Engineer: What surface of the toxin YoeB from Epilithonimonas does this antibody Fv cover?

The target is: MARRRKLNWQFEAQQDRKEIFQYWNKKNKSKEYSKRLNQLFRRKTEALKDFPYNGHTTNLENVRVLVIEKYLIVYEIFEQEVLISRIWDGRRNPEILKLK

The starting design is: VH: EVQLVQSGAEVKKPGASVKVSCKASGYTFTSYAMHWVRQAPGQGLEWIGGIVPIFGFAFYRRKFQGRVTMTADTSTSTVYMELSSLRSEDTAVYYCARYNNGDLALGYWGQGTLVTVSS VL: DVQVTQSPSSLSASVGDRVTITCRSSESNPDRIGPIEISWYLHKPGKAPQLLIYEASNRASGVPDRFSGSGSGTDFTLTISSLQPEDFATYYCQQSELPSSTFGQGTKVEIK

Here is the predicted structure of the unmutated complex.
């Protein structure tokens, strides 16, 4: 019996994260905020390996959301893994940031 | 242009429920959360909660947890707020509101829906 | 829950006066990385609230430049540099968070 799920990031979620860091690095002219944000993302998403059901529920049974700062981290729960699917930015204009 | 059009005024008795609608147009409905804010007579603005239509989940102020339900119908671009077990202090004007593009301030507001709870 | 406290609760002023309203957040989230996001609204009876200031200091589109916002940390200020007759209203600050949002109790500005 697996006691702990693996944590994986979909390509799209990796791209979402990269765009978030690029935005803050440019806005602040410094990597300090994005480094701290990355540490928080890592810490909170790593905890899903032990506590996959701690996120908010959605209309899909195996899909949940972590709320971190101004971001929704969408993840899927499978028997042996947690899959980070997307990071949704509550402030982003979908037309500019190509959401959907 | 962004427009938020709410359903009409309601009169309810204590213990009943009310369901207020907010129809959105002029933007991609699923891309933005919708918030609900109320103002009781002589009182300030009070945030109730918000819903993210693309995912269908909502966030509620703790005070309303268990009495409020927010839903979205993407086919009609409409959000609903249902408040149950109504009390006289729930008499208020209820607003739907959407945040700006690029920040979390509420730049777009519905016209308001008066809900009156009286015996 | 975060509490947002405005001061004063009300004030009276003359046209042309400089008006200052303050807003304080009780935020103590140890995981917070970014700045507290404060916005300011004008609200008149029978109308929906109107956004004045977002992200503490940015004027919303169409808002006259007599309105300005400042502050950081947990303390924020709305200033009206020269009060006009149309500025009679109640003003609210709001701490905006995902997922939650909190309004201050409001400040009623009455024109003498």
């Amino acid at each position: 019996m697996a006691r702990r799920r693996k944590l994986n990031w979909q390509f799209e979620a990796q791209q979402d994260r990269k765009e978030i860091f690029q935005y803050w690095n440019k806005k602040n002219k410094s990597k300090e905020y994005s480094k701290r944000l990355n540490q928080l993302f890592r810490r909170k998403t790593e905890a899903l390996k032990d506590f996959p059901y701690n996120g908010h529920t959605t209309n899909l049974e195996n899909v949940r959301v972590l709320v971190i700062e101004k971001y929704l981290i969408v993840y899927e729960i499978f028997e042996q893994e947690v899959l980070i699917s997307r990071i949704w930015d509550g402030r982003r204009n979908p037309e500019i940031l190509k959401l959907k | 242009e962004v427009q938020l059009v709410q359903s009409g005024a309601e009169v309810k008795k204590p213990g009943a429920s009310v369901k207020v609608s907010c129809k959105a147009s002029g933007y991609t409905f699923t891309s933005y959360a919708m918030h609900w804010v109320r103002q009781a007579p002589g009182q300030g603005l009070e945030w109730i909660g918000g819903i993210v239509p693309i995912f269908g989940f909502a966030f509620y102020r703790r005070k309303f947890q268990g009495r409020v339900t927010m839903t979205a119908d993407t086919s009609t671009s409409t959000v609903y707020m249902e408040l149950s077990s109504l009390r006289s202090e729930d008499t208020a004007v209820y607003y739907c509101a959407r945040y700006n593009n690029g920040d979390l301030a509420l730049g777009y507001w519905g016209q308001g829906t008066l809900v009156t709870v009286s015996s | 829950d975060v509490q947002v406290t405005q001061s004063p609760s009300s004030l009276s002023a003359s046209v042309g006066d400089r008006v200052t309203i303050t807003c304080r957040s009780s935020e103590s989230n140890p995981d917070r990385i970014g700045p507290i996001e404060i916005s300011w609204y004008l609200h008149k009876p029978g109308k929906a609230p109107q956004l004045l200031i977002y992200e503490a200091s940015n004027r919303a589109s169409g808002v006259p430049d007599r309105f300005s916002g400042s502050g950081s940390g947990t303390d924020f200020t709305l200033t009206i540099s020269s009060l006009q007759p149309e500025d009679f209203a109640t003003y609210y600050c709001q701490q905006s968070e995902l997922p939650s949002s909190t309004f201050g109790q409001g400040t009623k500005v009455e024109i003498k």

Analyst: It covers a hydrophobic patch of strands, a neighboring helix face, and loops bearing basic residues. All structures and binding effects here are computed, not measured. Numbering runs sequentially along each chain, and residues without a heavy-chain or light-chain label belong to the target.

Engineer: What comes of S to D at heavy-chain position 31 together with G to D at heavy-chain position 102?

Analyst: The serine rests against target P94, and the glycine shares a backbone hydrogen bond with R91. Predicted binding is improved, and this variant becomes the baseline. Heavy-chain D31 only grazes the target, while heavy-chain D102 trades the backbone bond for packing and a salt bridge with R91. Negative charge may suit this basic loop, but neither replacement can be credited alone.

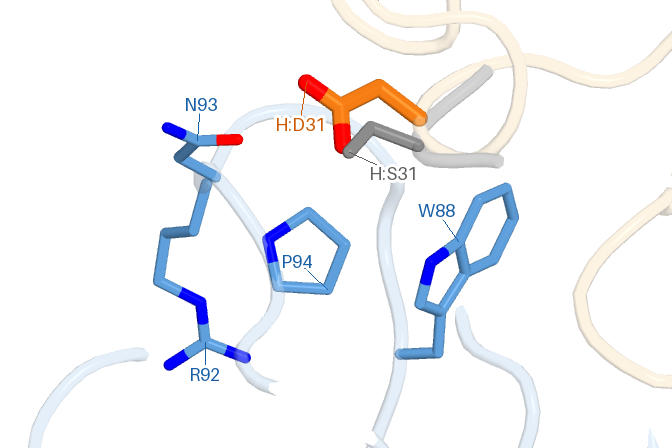
S to D at heavy-chain position 31, with the old side chain gray, the new one orange, and target W88, R92, N93 and P94 blue. Here and below, any dashes link polar atoms that lie close in one sampled model; the description keeps to bonds found in a majority of the models.

Engineer: And F to N at heavy-chain position 55, with I to S at light-chain position 33?

Analyst: The phenylalanine lies against T58, V74, W88 and L97, its backbone bonded to N59. The isoleucine contacts Y33, R36, L37, L40 and E69, its backbone bonded to E69. Predicted binding is greatly reduced, and the antibody cannot be placed reliably. Losing hydrophobic contact is a likely cause, though each replacement's share is unknown.

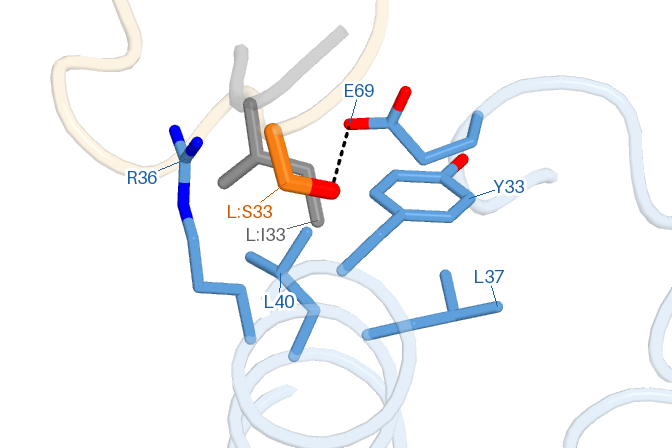
I to S at light-chain position 33, with target Y33, R36, L37, L40 and E69.

Engineer: What about D to S at heavy-chain position 103?

Analyst: The aspartate has no consistent target contact. Predicted binding is essentially unchanged, so the baseline stays. Serine finds no partner either, suggesting this side chain contributes little.

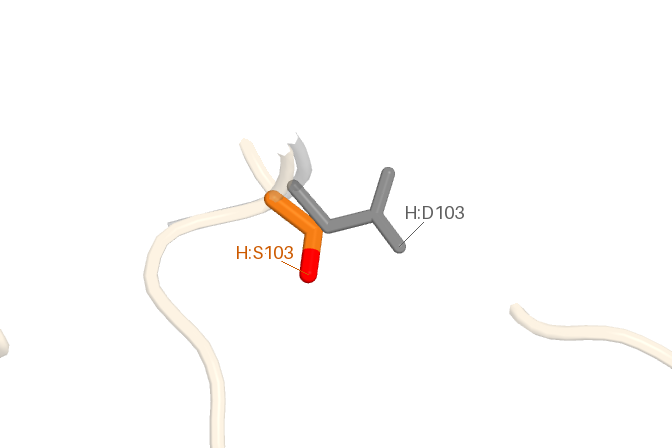
D to S at heavy-chain position 103, with no target residue near enough to draw.

Engineer: How does L to W at light-chain position 98 fare?

Analyst: The leucine touches target L72. The variant is predicted to bind more weakly. Tryptophan reaches K70, L72, W88 and G90, while light-chain P99 loses contact with H56. Its bulk may disturb the neighboring fit despite the wider reach.

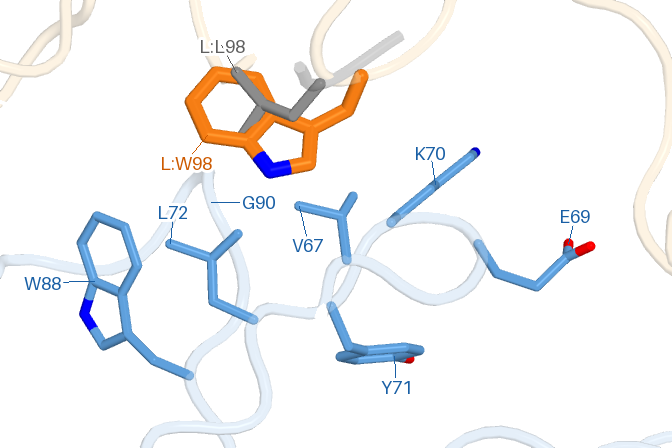
L to W at light-chain position 98, with target residues including K70, L72, W88 and G90.

Engineer: And L to M at heavy-chain position 104?

Analyst: The leucine just brushes K70. Predicted binding stays about level, and leucine is retained. Methionine makes no lasting contact, so there is probably little to gain or lose.

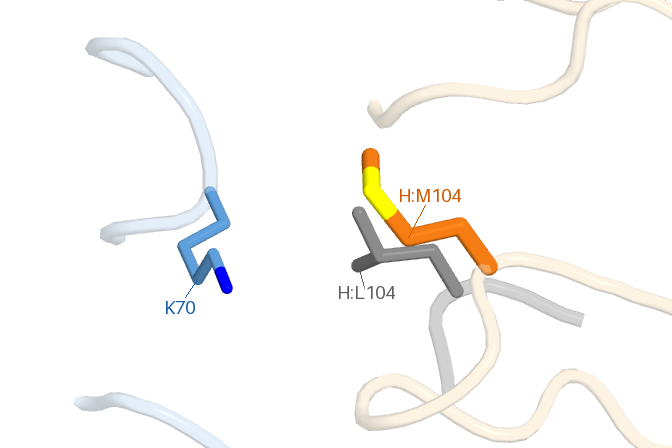
L to M at heavy-chain position 104, beside target K70.

Engineer: What does I to G at light-chain position 33 do?

Analyst: This isoleucine sits against E69 and the helix residues Y33, R36, L37 and L40. The variant is predicted to bind far more weakly, and no dependable binding arrangement emerges. Glycine removes the side chain and loosens the backbone, which suggests isoleucine anchors CDR-L1 on the helix.

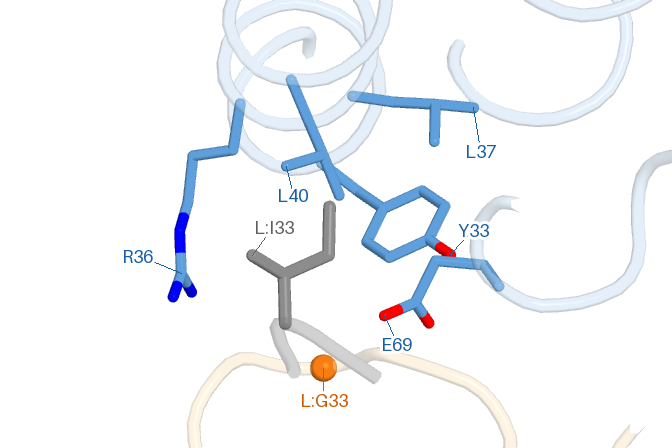
I to G at light-chain position 33, overlaid on the earlier design's pose, with target Y33, R36, L37, L40 and E69.

Engineer: What about Y to H at heavy-chain position 99?

Analyst: In the baseline, this CDR-H3 tyrosine has no stable target contact. Predicted binding is improved, and histidine joins the baseline. It settles against R91, as does heavy-chain L104, although heavy-chain D102 stops packing there. The smaller polar ring may fit better beside the arginine.

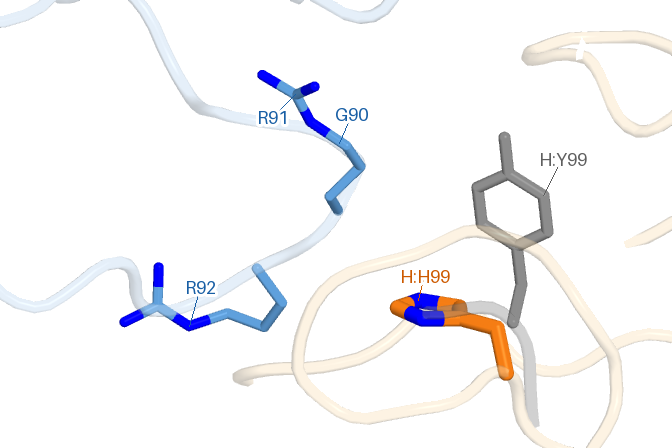
Y to H at heavy-chain position 99, with target G90, R91 and R92.

Engineer: And P to E at light-chain position 99?

Analyst: The proline, in CDR-L3, contacts V67. The variant is predicted to bind more tightly and becomes the baseline. Glutamate keeps that contact without forming a salt bridge, while light-chain L98 gains V67 and Y71. Releasing proline's constraint with a polar residue may let the neighboring leucine settle in.

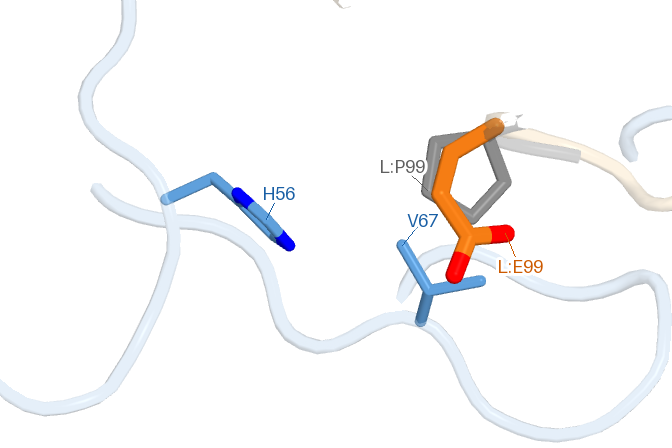
P to E at light-chain position 99, with target H56 and V67.

Engineer: What happens with G to T at light-chain position 34?

Analyst: The glycine's backbone hydrogen-bonds to E69. Predicted binding is sharply reduced. Threonine touches Y33 and E69 and still bonds to E69, but heavy-chain D31 loses a salt bridge it now has with R92, and heavy-chain F57 loses V65. A branched side chain here may shift the whole antibody.

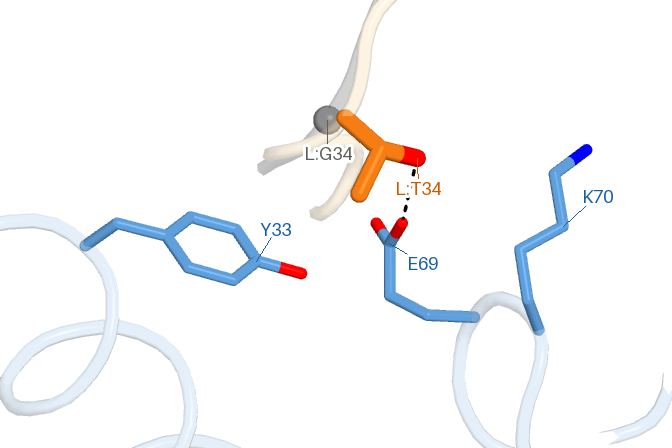
G to T at light-chain position 34, with target Y33, E69 and K70.

Engineer: And E to F at light-chain position 99?

Analyst: The glutamate rests on V67. This variant is predicted to bind much more weakly. Phenylalanine contacts V67 and L72, but heavy-chain D31 and heavy-chain Y32 lose their hold on R92. The large ring may gain local packing at the expense of the overall fit.

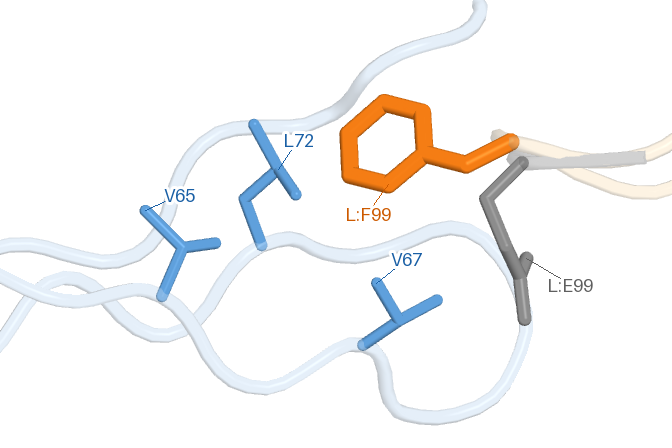
E to F at light-chain position 99, with target V65, V67 and L72.

Engineer: How about L to G at light-chain position 98?

Analyst: The leucine now contacts V67, K70, Y71, L72 and G90. Predicted binding is reduced. Glycine only skims V67, E69 and K70, and the same heavy-chain contacts with R92 disappear. Given the tryptophan result too, this site seems to prefer a medium-sized hydrophobic side chain.

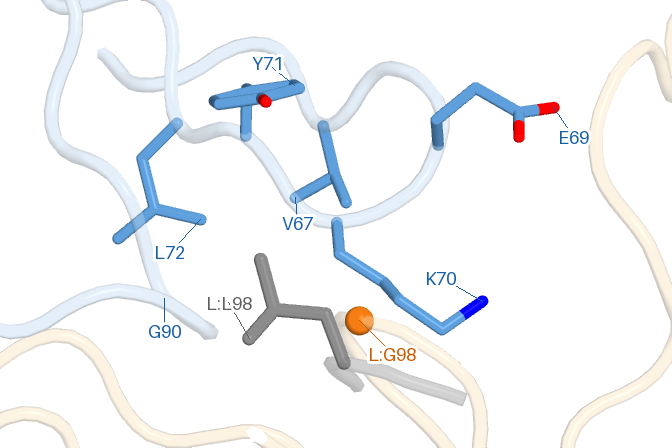
L to G at light-chain position 98, with target residues including V67, K70, Y71 and L72.

Engineer: What does L to M at heavy-chain position 104 do on the present baseline?

Analyst: Here the leucine lies against K70 and R91. Predicted binding is again about unchanged, and leucine stays. Methionine keeps both contacts, so these similarly sized side chains appear interchangeable.

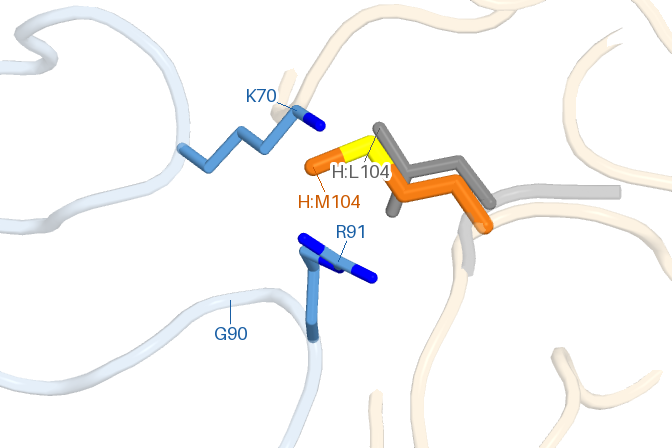
L to M at heavy-chain position 104, with target K70, G90 and R91.

Engineer: And I to M at light-chain position 33?

Analyst: The isoleucine touches Y33, R36, L37 and E69. The variant is predicted to bind more weakly. Methionine keeps these contacts and adds L40, but light-chain G34 loses its backbone bond to E69. Isoleucine's compact, branched shape may position the loop in a way hydrophobicity alone cannot.

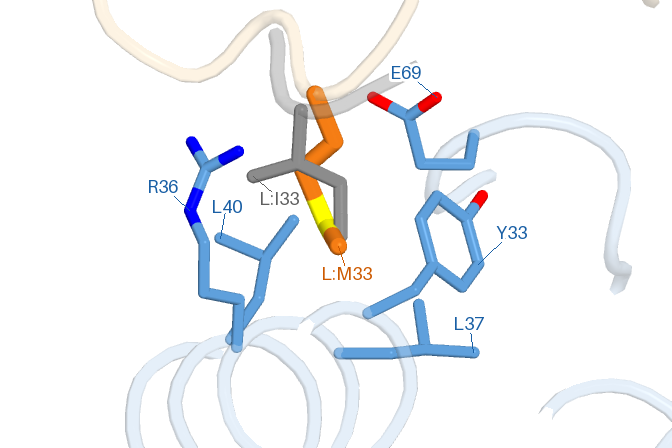
I to M at light-chain position 33, with target Y33, R36, L37, L40 and E69.

Engineer: What about F to Y at heavy-chain position 57?

Analyst: This CDR-H2 phenylalanine covers H56, V65, V67 and L72. Predicted binding hardly moves, so the baseline stands. Tyrosine preserves the packing and hydrogen-bonds to H56, while heavy-chain D31 loses its salt bridge to R92. The two effects may cancel.

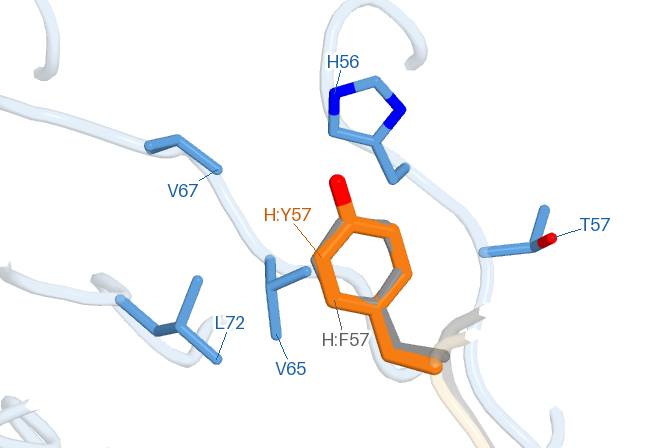
F to Y at heavy-chain position 57, with target H56, T57, V65, V67 and L72.

Engineer: How does G to K at heavy-chain position 56 fare?

Analyst: The glycine makes glancing contact with N59. Predicted binding is reduced. Lysine leans on N59, but heavy-chain F57 loses V65. The loop may need glycine's flexibility to seat the adjacent ring.

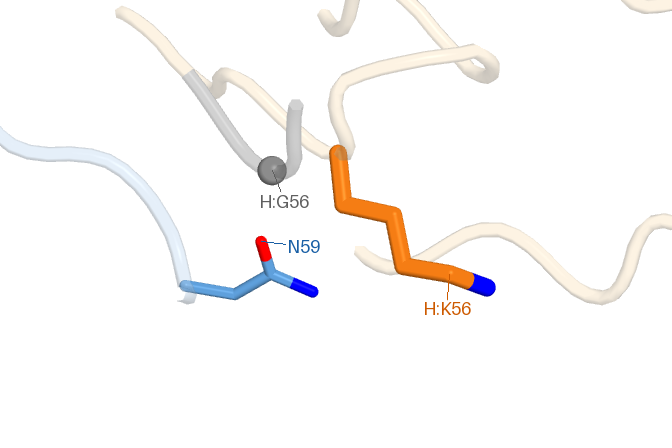
G to K at heavy-chain position 56, beside target N59.

Engineer: And D to G at heavy-chain position 102?

Analyst: By now the aspartate only lightly touches R91, R92, N93 and P94. Predicted binding is improved, and the replacement is kept. Glycine restores the original backbone hydrogen bond with R91, which probably outweighs those loose contacts. This hints that heavy-chain D31 drives the earlier paired gain, although the surroundings have changed since.

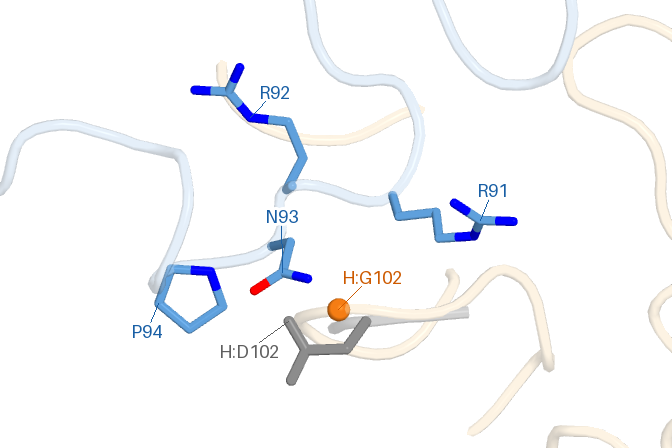
D to G at heavy-chain position 102, with target R91, R92, N93 and P94.

Engineer: Which design is best overall?

Analyst: This latest baseline, which is predicted to bind far more tightly than the start. It carries S to D at heavy-chain position 31, Y to H at heavy-chain position 99, and P to E at light-chain position 99.

Its sequence is: VH: EVQLVQSGAEVKKPGASVKVSCKASGYTFTDYAMHWVRQAPGQGLEWIGGIVPIFGFAFYRRKFQGRVTMTADTSTSTVYMELSSLRSEDTAVYYCARHNNGDLALGYWGQGTLVTVSS VL: DVQVTQSPSSLSASVGDRVTITCRSSESNPDRIGPIEISWYLHKPGKAPQLLIYEASNRASGVPDRFSGSGSGTDFTLTISSLQPEDFATYYCQQSELESSTFGQGTKVEIK

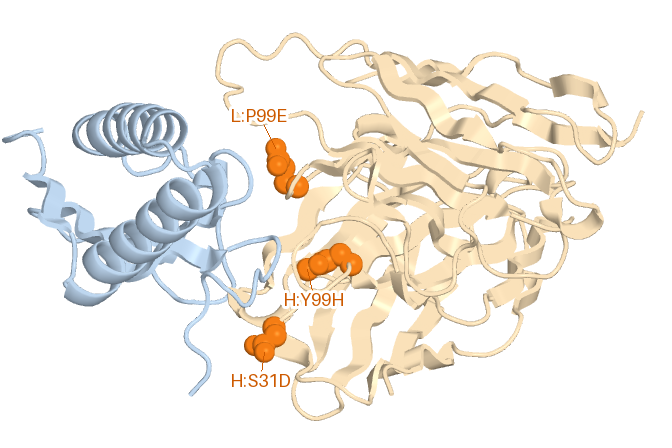
The whole final complex, with the target pale blue, the antibody pale orange, and side chains that differ from the start as orange spheres.

Engineer: What does this target want from a binder?

Analyst: The predictions favor hydrophobic side chains of matching shape: branched light-chain I33 on the helix, and medium-sized light-chain L98 by Y71 and L72. Aromatic heavy-chain F55 and heavy-chain F57 cover the strands, though the former's contribution is not isolated and the latter tolerates tyrosine.

Around these, they favor polar residues: heavy-chain D31 paired with R92, heavy-chain H99 against R91 and R92, and light-chain E99 beside V67. Light-chain D31 also forms salt bridges with R43 and K44, but is never varied. Glycine is preferred at light-chain position 34 and heavy-chain position 102, where the backbone bonds to the target, and at heavy-chain position 56.

The predictions argue against adding side chains at those glycines, stripping the hydrophobic anchors, or putting large aromatics at light-chain positions 98 and 99, where extra local packing comes with lost contacts elsewhere.